The binder covered a largely hydrophobic surface of a DoxX family membrane protein from Actinomadura, made up of the N-terminal loop, one face of the following helix, and a helix end and loop from farther along the chain. Nothing was measured: the structures and outcomes alike were computed predictions.

Target sequence: MRFLARAHQMPARLVVGAFILNSGLSKLKGDQGTADYIHGTAKTAYPFLASQDPQKFTRTLGTAEVALGGALMAPFVPTVLAGAGLTAFAGGLTGLYLRLPGMREKGSIRPSQDGVPLAKDTWLMGLGATLVLEEVARSREGGRGRRGHRRCR

Starting binder: PVQVRQQMEQVGETMETAVEAQETELEALEKFVEKNGSKKEQRQAKREVREVKRSSRRTLQIFELILQWLQ

Here is the predicted structure of the unmutated complex.
Amino acid sequence: MRFLARAHQMPARLVVGAFILNSGLSKLKGDQGTADYIHGTAKTAYPFLASQDPQKFTRTLGTAEVALGGALMAPFVPTVLAGAGLTAFAGGLTGLYLRLPGMREKGSIRPSQDGVPLAKDTWLMGLGATLVLEEVARSREGGRGRRGHRRCR
Amino acid sequence: PVQVRQQMEQVGETMETAVEAQETELEALEKFVEKNGSKKEQRQAKREVREVKRSSRRTLQIFELILQWLQ
Repeated sequence: MRFLARAHQMPARLVVGAFILNSGLSKLKGDQGTADYIHGTAKTAYPFLASQDPQKFTRTLGTAEVALGGALMAPFVPTVLAGAGLTAFAGGLTGLYLRLPGMREKGSIRPSQDGVPLAKDTWLMGLGATLVLEEVARSREGGRGRRGHRRCR
Repeated sequence: PVQVRQQMEQVGETMETAVEAQETELEALEKFVEKNGSKKEQRQAKREVREVKRSSRRTLQIFELILQWLQ
């Protein structure tokens, strides 16, 4: 049983975690205008959020981002948990990108000029899924020689 | 371009702080396992701590080098 995240996972976890943590800190430091923008954007894609107070929503989201960013950077946090959290977060951003008007070129998944920043965040979903799938695959191998399995083909 | 540079500098500062805290906590884990773990667990903890510390420090170094190139 491992005590820590694997060393090759740390570059992705550190970089992505630091970006997410700083994004969360920015939301916690934001004013009413920032909160209104973030909440308005979110409720357009996910109408059930319309009843949420903009400042509370933004504070909650920022706190969740700080926690996720911290969890990603902490090697004591199991990579499967950190990766699942990242995948869920990125899934929400991908849904936002796909549901917001003007973020995509008409009839396409290709981003418009306004949507390019948000579309780039969907790459985090691939990273999160990769971290989860790697840990599942390694757990099934039980630490035995992986090269032996390839040679049996 | 100034806003992107500022964001990347803040990210670098966050990573540096995290790596320093991480090194302290990793050394504490190794010491705890030396006192309380089996010999197998002690060897595994030493290897894992060394590997993570090296990877994290290299990640920070590469990120900081990229920041220098962007200047």

The binder had 71 residues and met the target with two helices. On the first, Q7, V11, T14 and M15 lay along the target helix, while L26 and L29 reached target L4. On the second, E41, Q44, A45 and E48 gathered around target F3, and S55 and T59 met the start of the target helix.

The modeled complex suggested that L29Y, E41V, R47K and E48L together greatly loosened binding relative to the parent sequence, the best design so far. The mutant could not be placed reliably. Binder E48 had formed a salt bridge with target R2 and hydrogen bonds to the backbone of target F3 and L4, which a leucine side chain cannot do. That was a plausible cause, though the swaps at 29 and 41 altered the same patch. Binder R47 had made no steady contact.

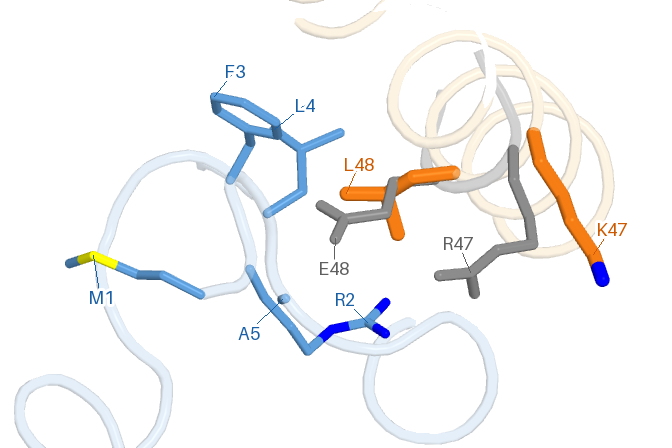
E48L and R47K laid onto the parent pose near target R2, F3 and L4, with old side chains gray, new ones orange and target residues blue. These views use one predicted model apiece and draw its polar contacts as dashes; the text goes by what most predictions agree on, which may be fewer bonds.

Consider L26F, which made predicted binding far worse. This first-helix leucine had rested against target L4, and with phenylalanine no dependable pose emerged. I suspect the rigid ring was too bulky for the space.

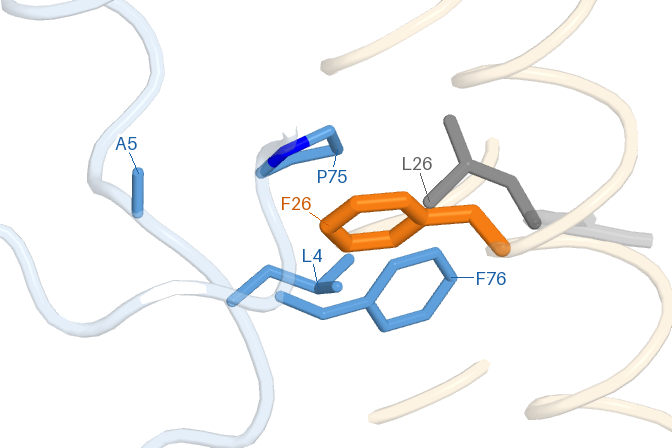
L26F laid onto the parent pose beside target L4, A5, P75 and F76.

The T14I mutant's predicted affinity was higher than that of the parent sequence. Threonine had touched target A18 and M73 and hydrogen-bonded to N22. Isoleucine gave up that bond but touched all three and added target L21, while binder Q10 took over hydrogen bonding to N22. The larger nonpolar side chain probably suited this greasy helix face, and T14I was carried forward.

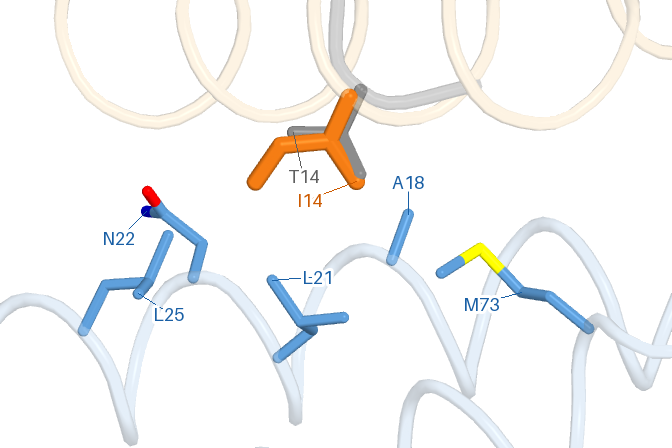
T14I among target A18, L21, N22, L25 and M73.

When the binder was given A45F, E48I, S55A and F63G, it was predicted to bind much less strongly, with no trustworthy placement. These second-helix swaps enlarged a small residue against target F3, removed the two side chains bonding to the backbone of target F3, L4 and A7, and took a ring away from target F19. Any of them could have contributed.

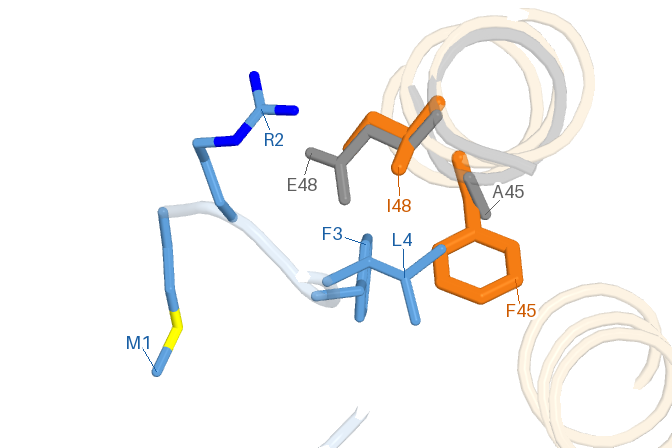
E48I and A45F laid onto the parent pose near target M1, R2, F3 and L4.

For V49S, the computed verdict was an impaired binder. Both side chains only grazed target L4 from the second helix, and binder E48 even gained contact with that leucine, so the contacts did not explain the loss.

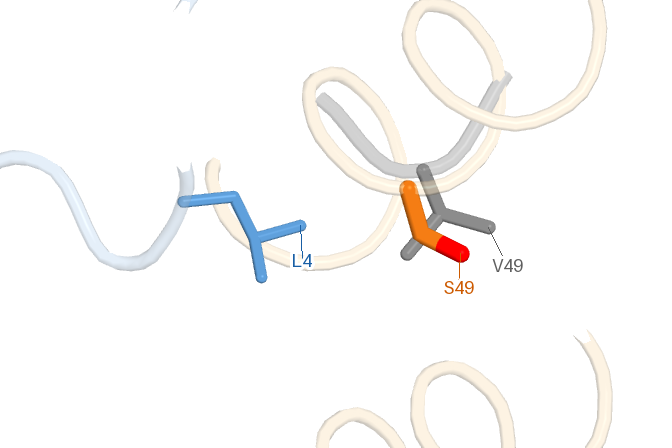
V49S beside target L4.

Modeling suggested that Q44N loosened binding sharply and left the pose uncertain. Binder Q44 had lain against target F3 and hydrogen-bonded to the backbone of target M1. Asparagine carries the same amide one carbon closer to the helix and may have fitted poorly there, though that did not establish that the bond itself was required.

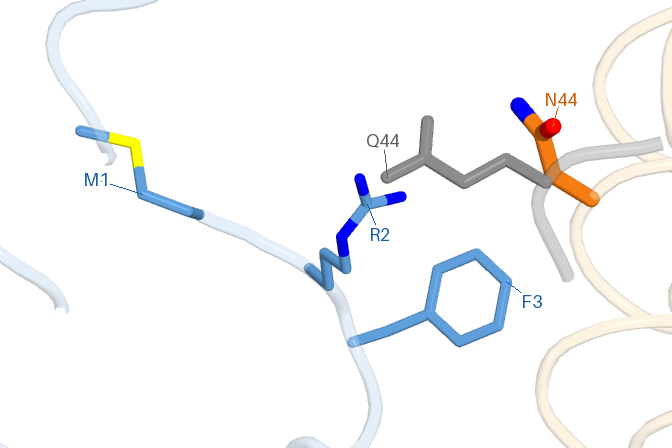
Q44N near target M1, R2 and F3.

Consider E25D, Q44Y, E51Q and S55T, which together made predicted binding much worse and gave no settled complex. Binder E25 had only brushed target F76, and E51 target R2 and A7. The likelier trouble was a bulky ring beside target F3 or an added methyl where S55 met target A7, but neither was isolated.

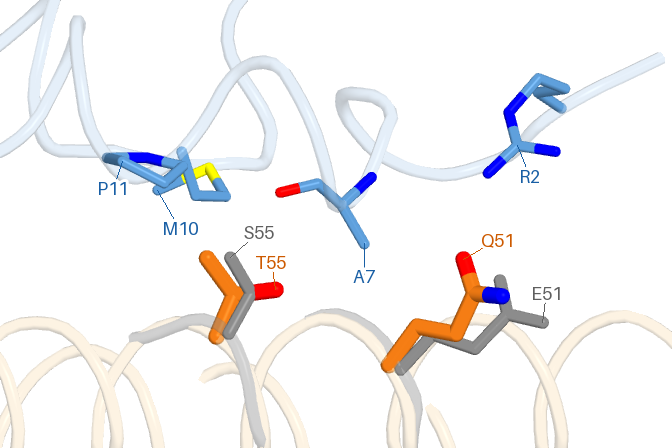
S55T and E51Q laid onto the parent pose near target R2, A7, M10 and P11.

With E25G, L26M, Q44E and S56Y, the modeled affinity came out above that of the parent sequence. Binder S56 had scarcely reached the target, whereas tyrosine lay against target M10, L14 and P75 and hydrogen-bonded to the backbone of M73. The flexible binder M26 kept target L4 and added P75 and F76. Binder G25 stayed peripheral, and E44 lost the bond to target M1, so that bond was dispensable here. Fuller hydrophobic packing probably drove the gain, though no single swap could be credited. All four were carried forward.

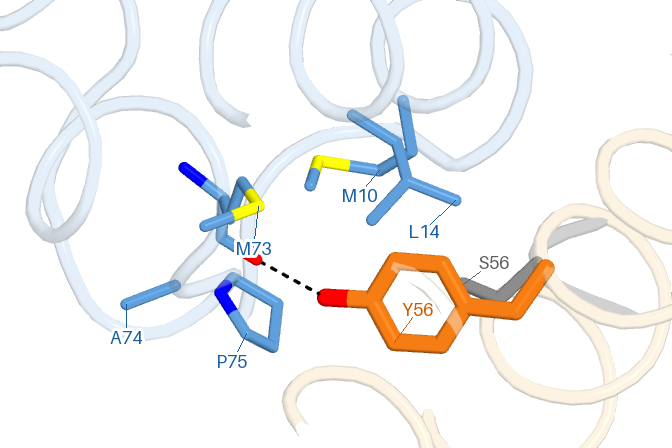
S56Y among target M10, L14, M73, A74 and P75.

Once M15K, G25Y, L29F and E51M were introduced, the binder was expected to bind far less strongly, and its position became unclear. Binder M15 had sat on target L14, V15 and A18, a nonpolar patch where burying a lysine would presumably be costly. The new rings near target F76 and the swap at peripheral position 51 could not be judged separately.

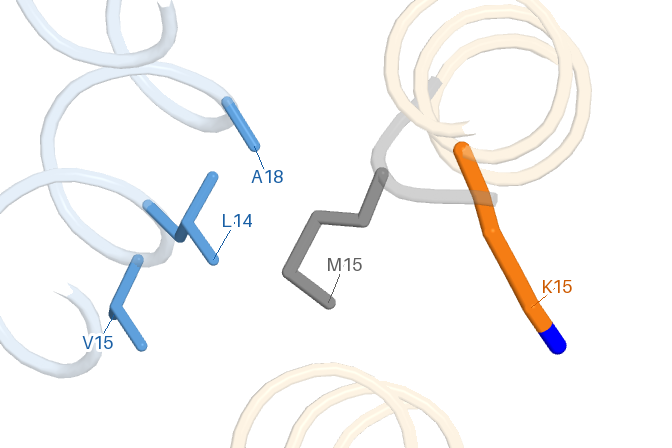
M15K against target L14, V15 and A18.

For I14L, M26I, V49I and V52Q, the predicted verdict was a severely impaired binder without a reliable pose. Binder V52 had nestled among target L4, A7 and P75, an unpromising place for a polar amide. The other swaps kept hydrophobicity but changed branching, which may have spoiled the fit against target A18 and M73 or around L4.

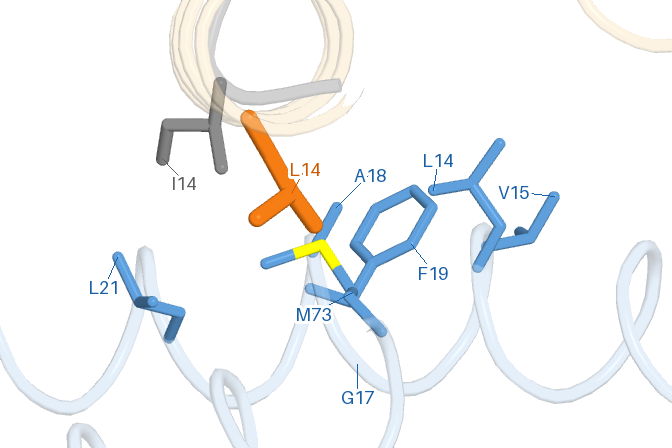
I14L laid onto the parent pose near target A18, F19, L21 and M73.

The prediction suggested that V33F, E44V, E48L and V49L greatly loosened binding, leaving no convincing arrangement. All four lay around target F3 and L4, so extra hydrophobicity there was not enough. Leucine could not replace the hydrogen bonds from binder E48 to the target backbone, and the ring at 33 may have crowded target F3.

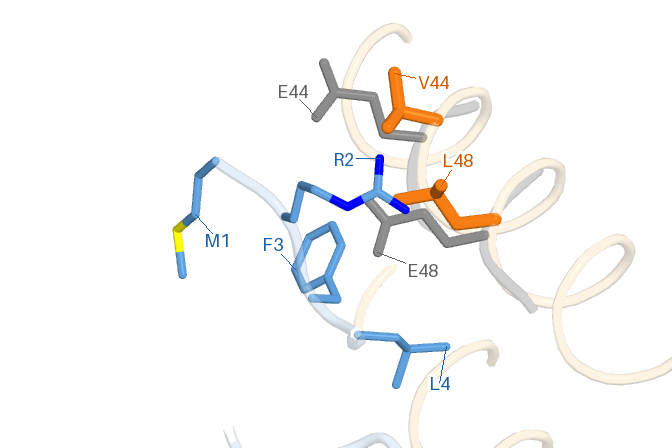
E48L and E44V laid onto the parent pose beside target M1, R2, F3 and L4.

Consider Q7E, which left predicted binding about where it was. Glutamate leaned on target F19 from early in the first helix, as glutamine had, suggesting that shape mattered more than charge there. The parent sequence was retained.

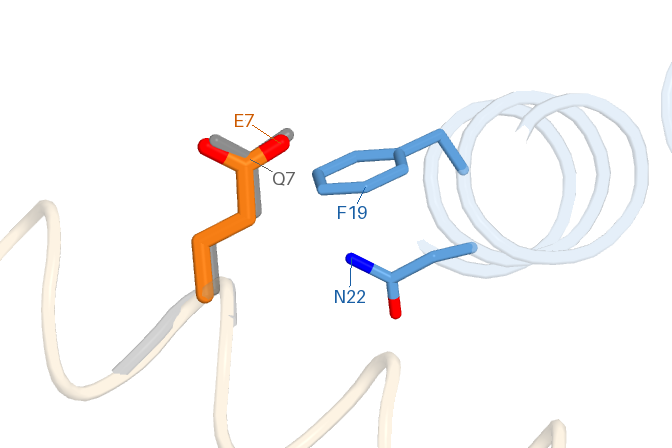
Q7E near target F19 and N22.

The S55A mutant's computed affinity seemed about the same as that of the parent sequence. Alanine lost the hydrogen bond to the backbone of target A7, but still touched that residue and added target P11. Perhaps the packing offset the bond, or the bond was worth little. The swap was not kept.

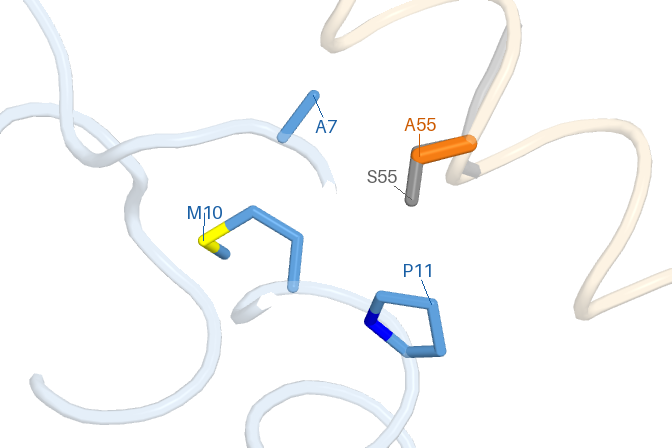
S55A beside target A7, M10 and P11.

When the binder carried V2E, Q7E, T17K and A28K, it was predicted to bind about as strongly as before. Binder positions 2, 17 and 28 had no lasting contact with the target before or after, and E7 still touched target F19. The new charges were probably tolerated because they stayed largely exposed. None was carried forward.

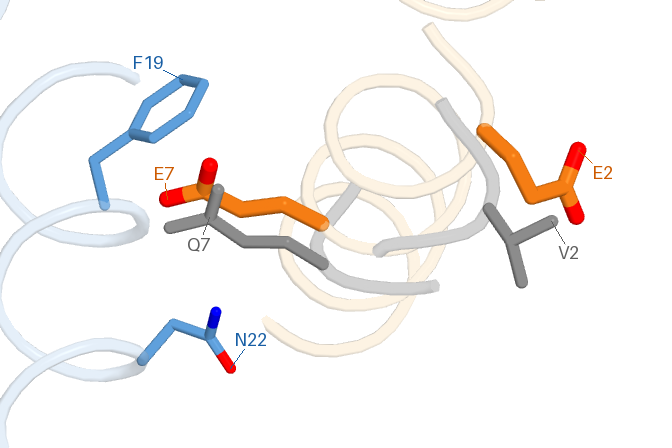
Q7E and V2E, with target F19 and N22.

For M8Y, M26F, S55F and T59H, the modeled verdict was a much poorer binder that could not be confidently positioned. Phenylalanine at 26 had already been damaging alone in the starting design. Rings at 55 and 59 may also have collided with target A7, P11 and L14, where small side chains had fitted. Binder M8 had only skimmed target F19.

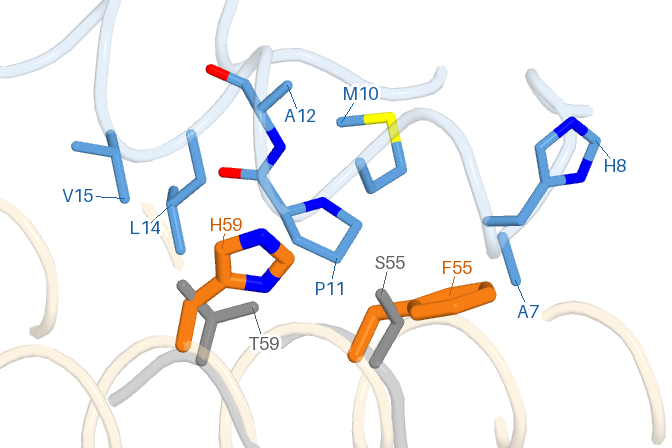
S55F and T59H laid onto the parent pose near target A7, M10, P11 and L14.

The modeled complex suggested that V2Q, Q7E, L29F and Y56S together left binding about unchanged. Serine lost the tyrosine's packing and its bond to the backbone of target M73, but binder Q22 took up bonding to that backbone and binder V52 regained target M10. Binder F29 touched target F3 and F76 but not L4, while the contacts at 2 and 7 did not change. Tyrosine was thus dispensable in this setting, perhaps because its neighbors compensated. The parent sequence stood.

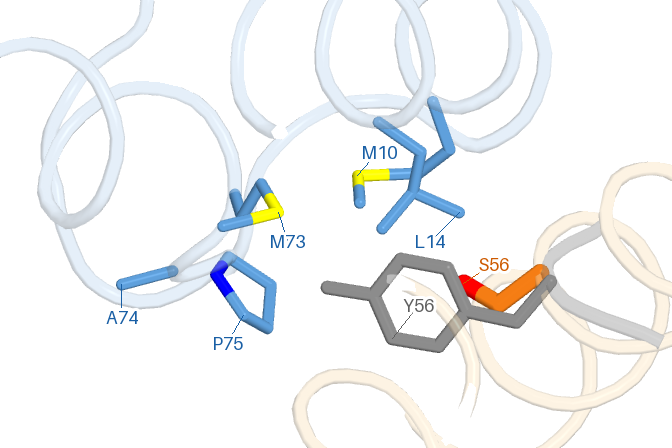
Y56S among target M10, L14, M73, A74 and P75.

The best design overall carried T14I, E25G, L26M, Q44E and S56Y. It was predicted to bind far better than the starting binder, with a confidently modeled interface.

Final binder: PVQVRQQMEQVGEIMETAVEAQETGMEALEKFVEKNGSKKEQREAKREVREVKRSYRRTLQIFELILQWLQ

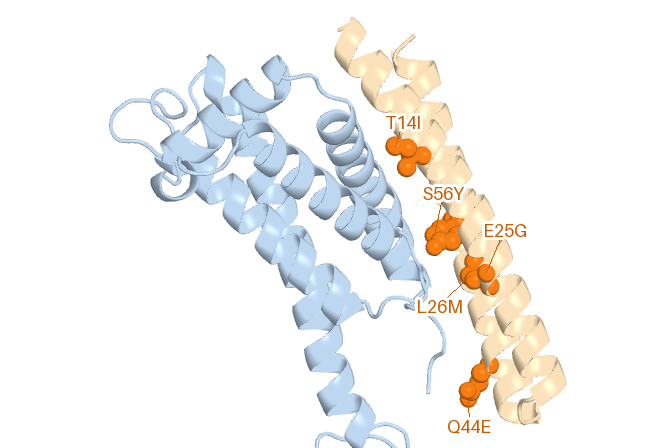
The whole final complex, with the target pale blue, the binder pale orange and the side chains that differ from the start as orange spheres.

The predictions favored a closely fitted hydrophobic face with a few polar anchors. Along the target helix, that meant nonpolar binder V11, M15 and I14, the only isolated improvement, with binder Q10 satisfying target N22. Around target L4, P75 and F76, they favored a flexible methionine at binder position 26 and a compact valine at 52. Binder Y56 bridged the target's helix and distant loop, though it was replaceable in one combination. At the target's N-terminal backbone, binder E48 looked worth keeping: every mutant lacking it fared far worse, although each carried other swaps.

The clearest things to avoid in the binder were phenylalanine at 26, asparagine at 44 and serine at 49. Combined swaps also cautioned, less firmly, against polar residues at 15 and 52 and bulky rings at 45, 55 and 59. Predicted binding tolerated alanine at 55 and new charges at 2, 7, 17 and 28, at the rim of the interface or away from it.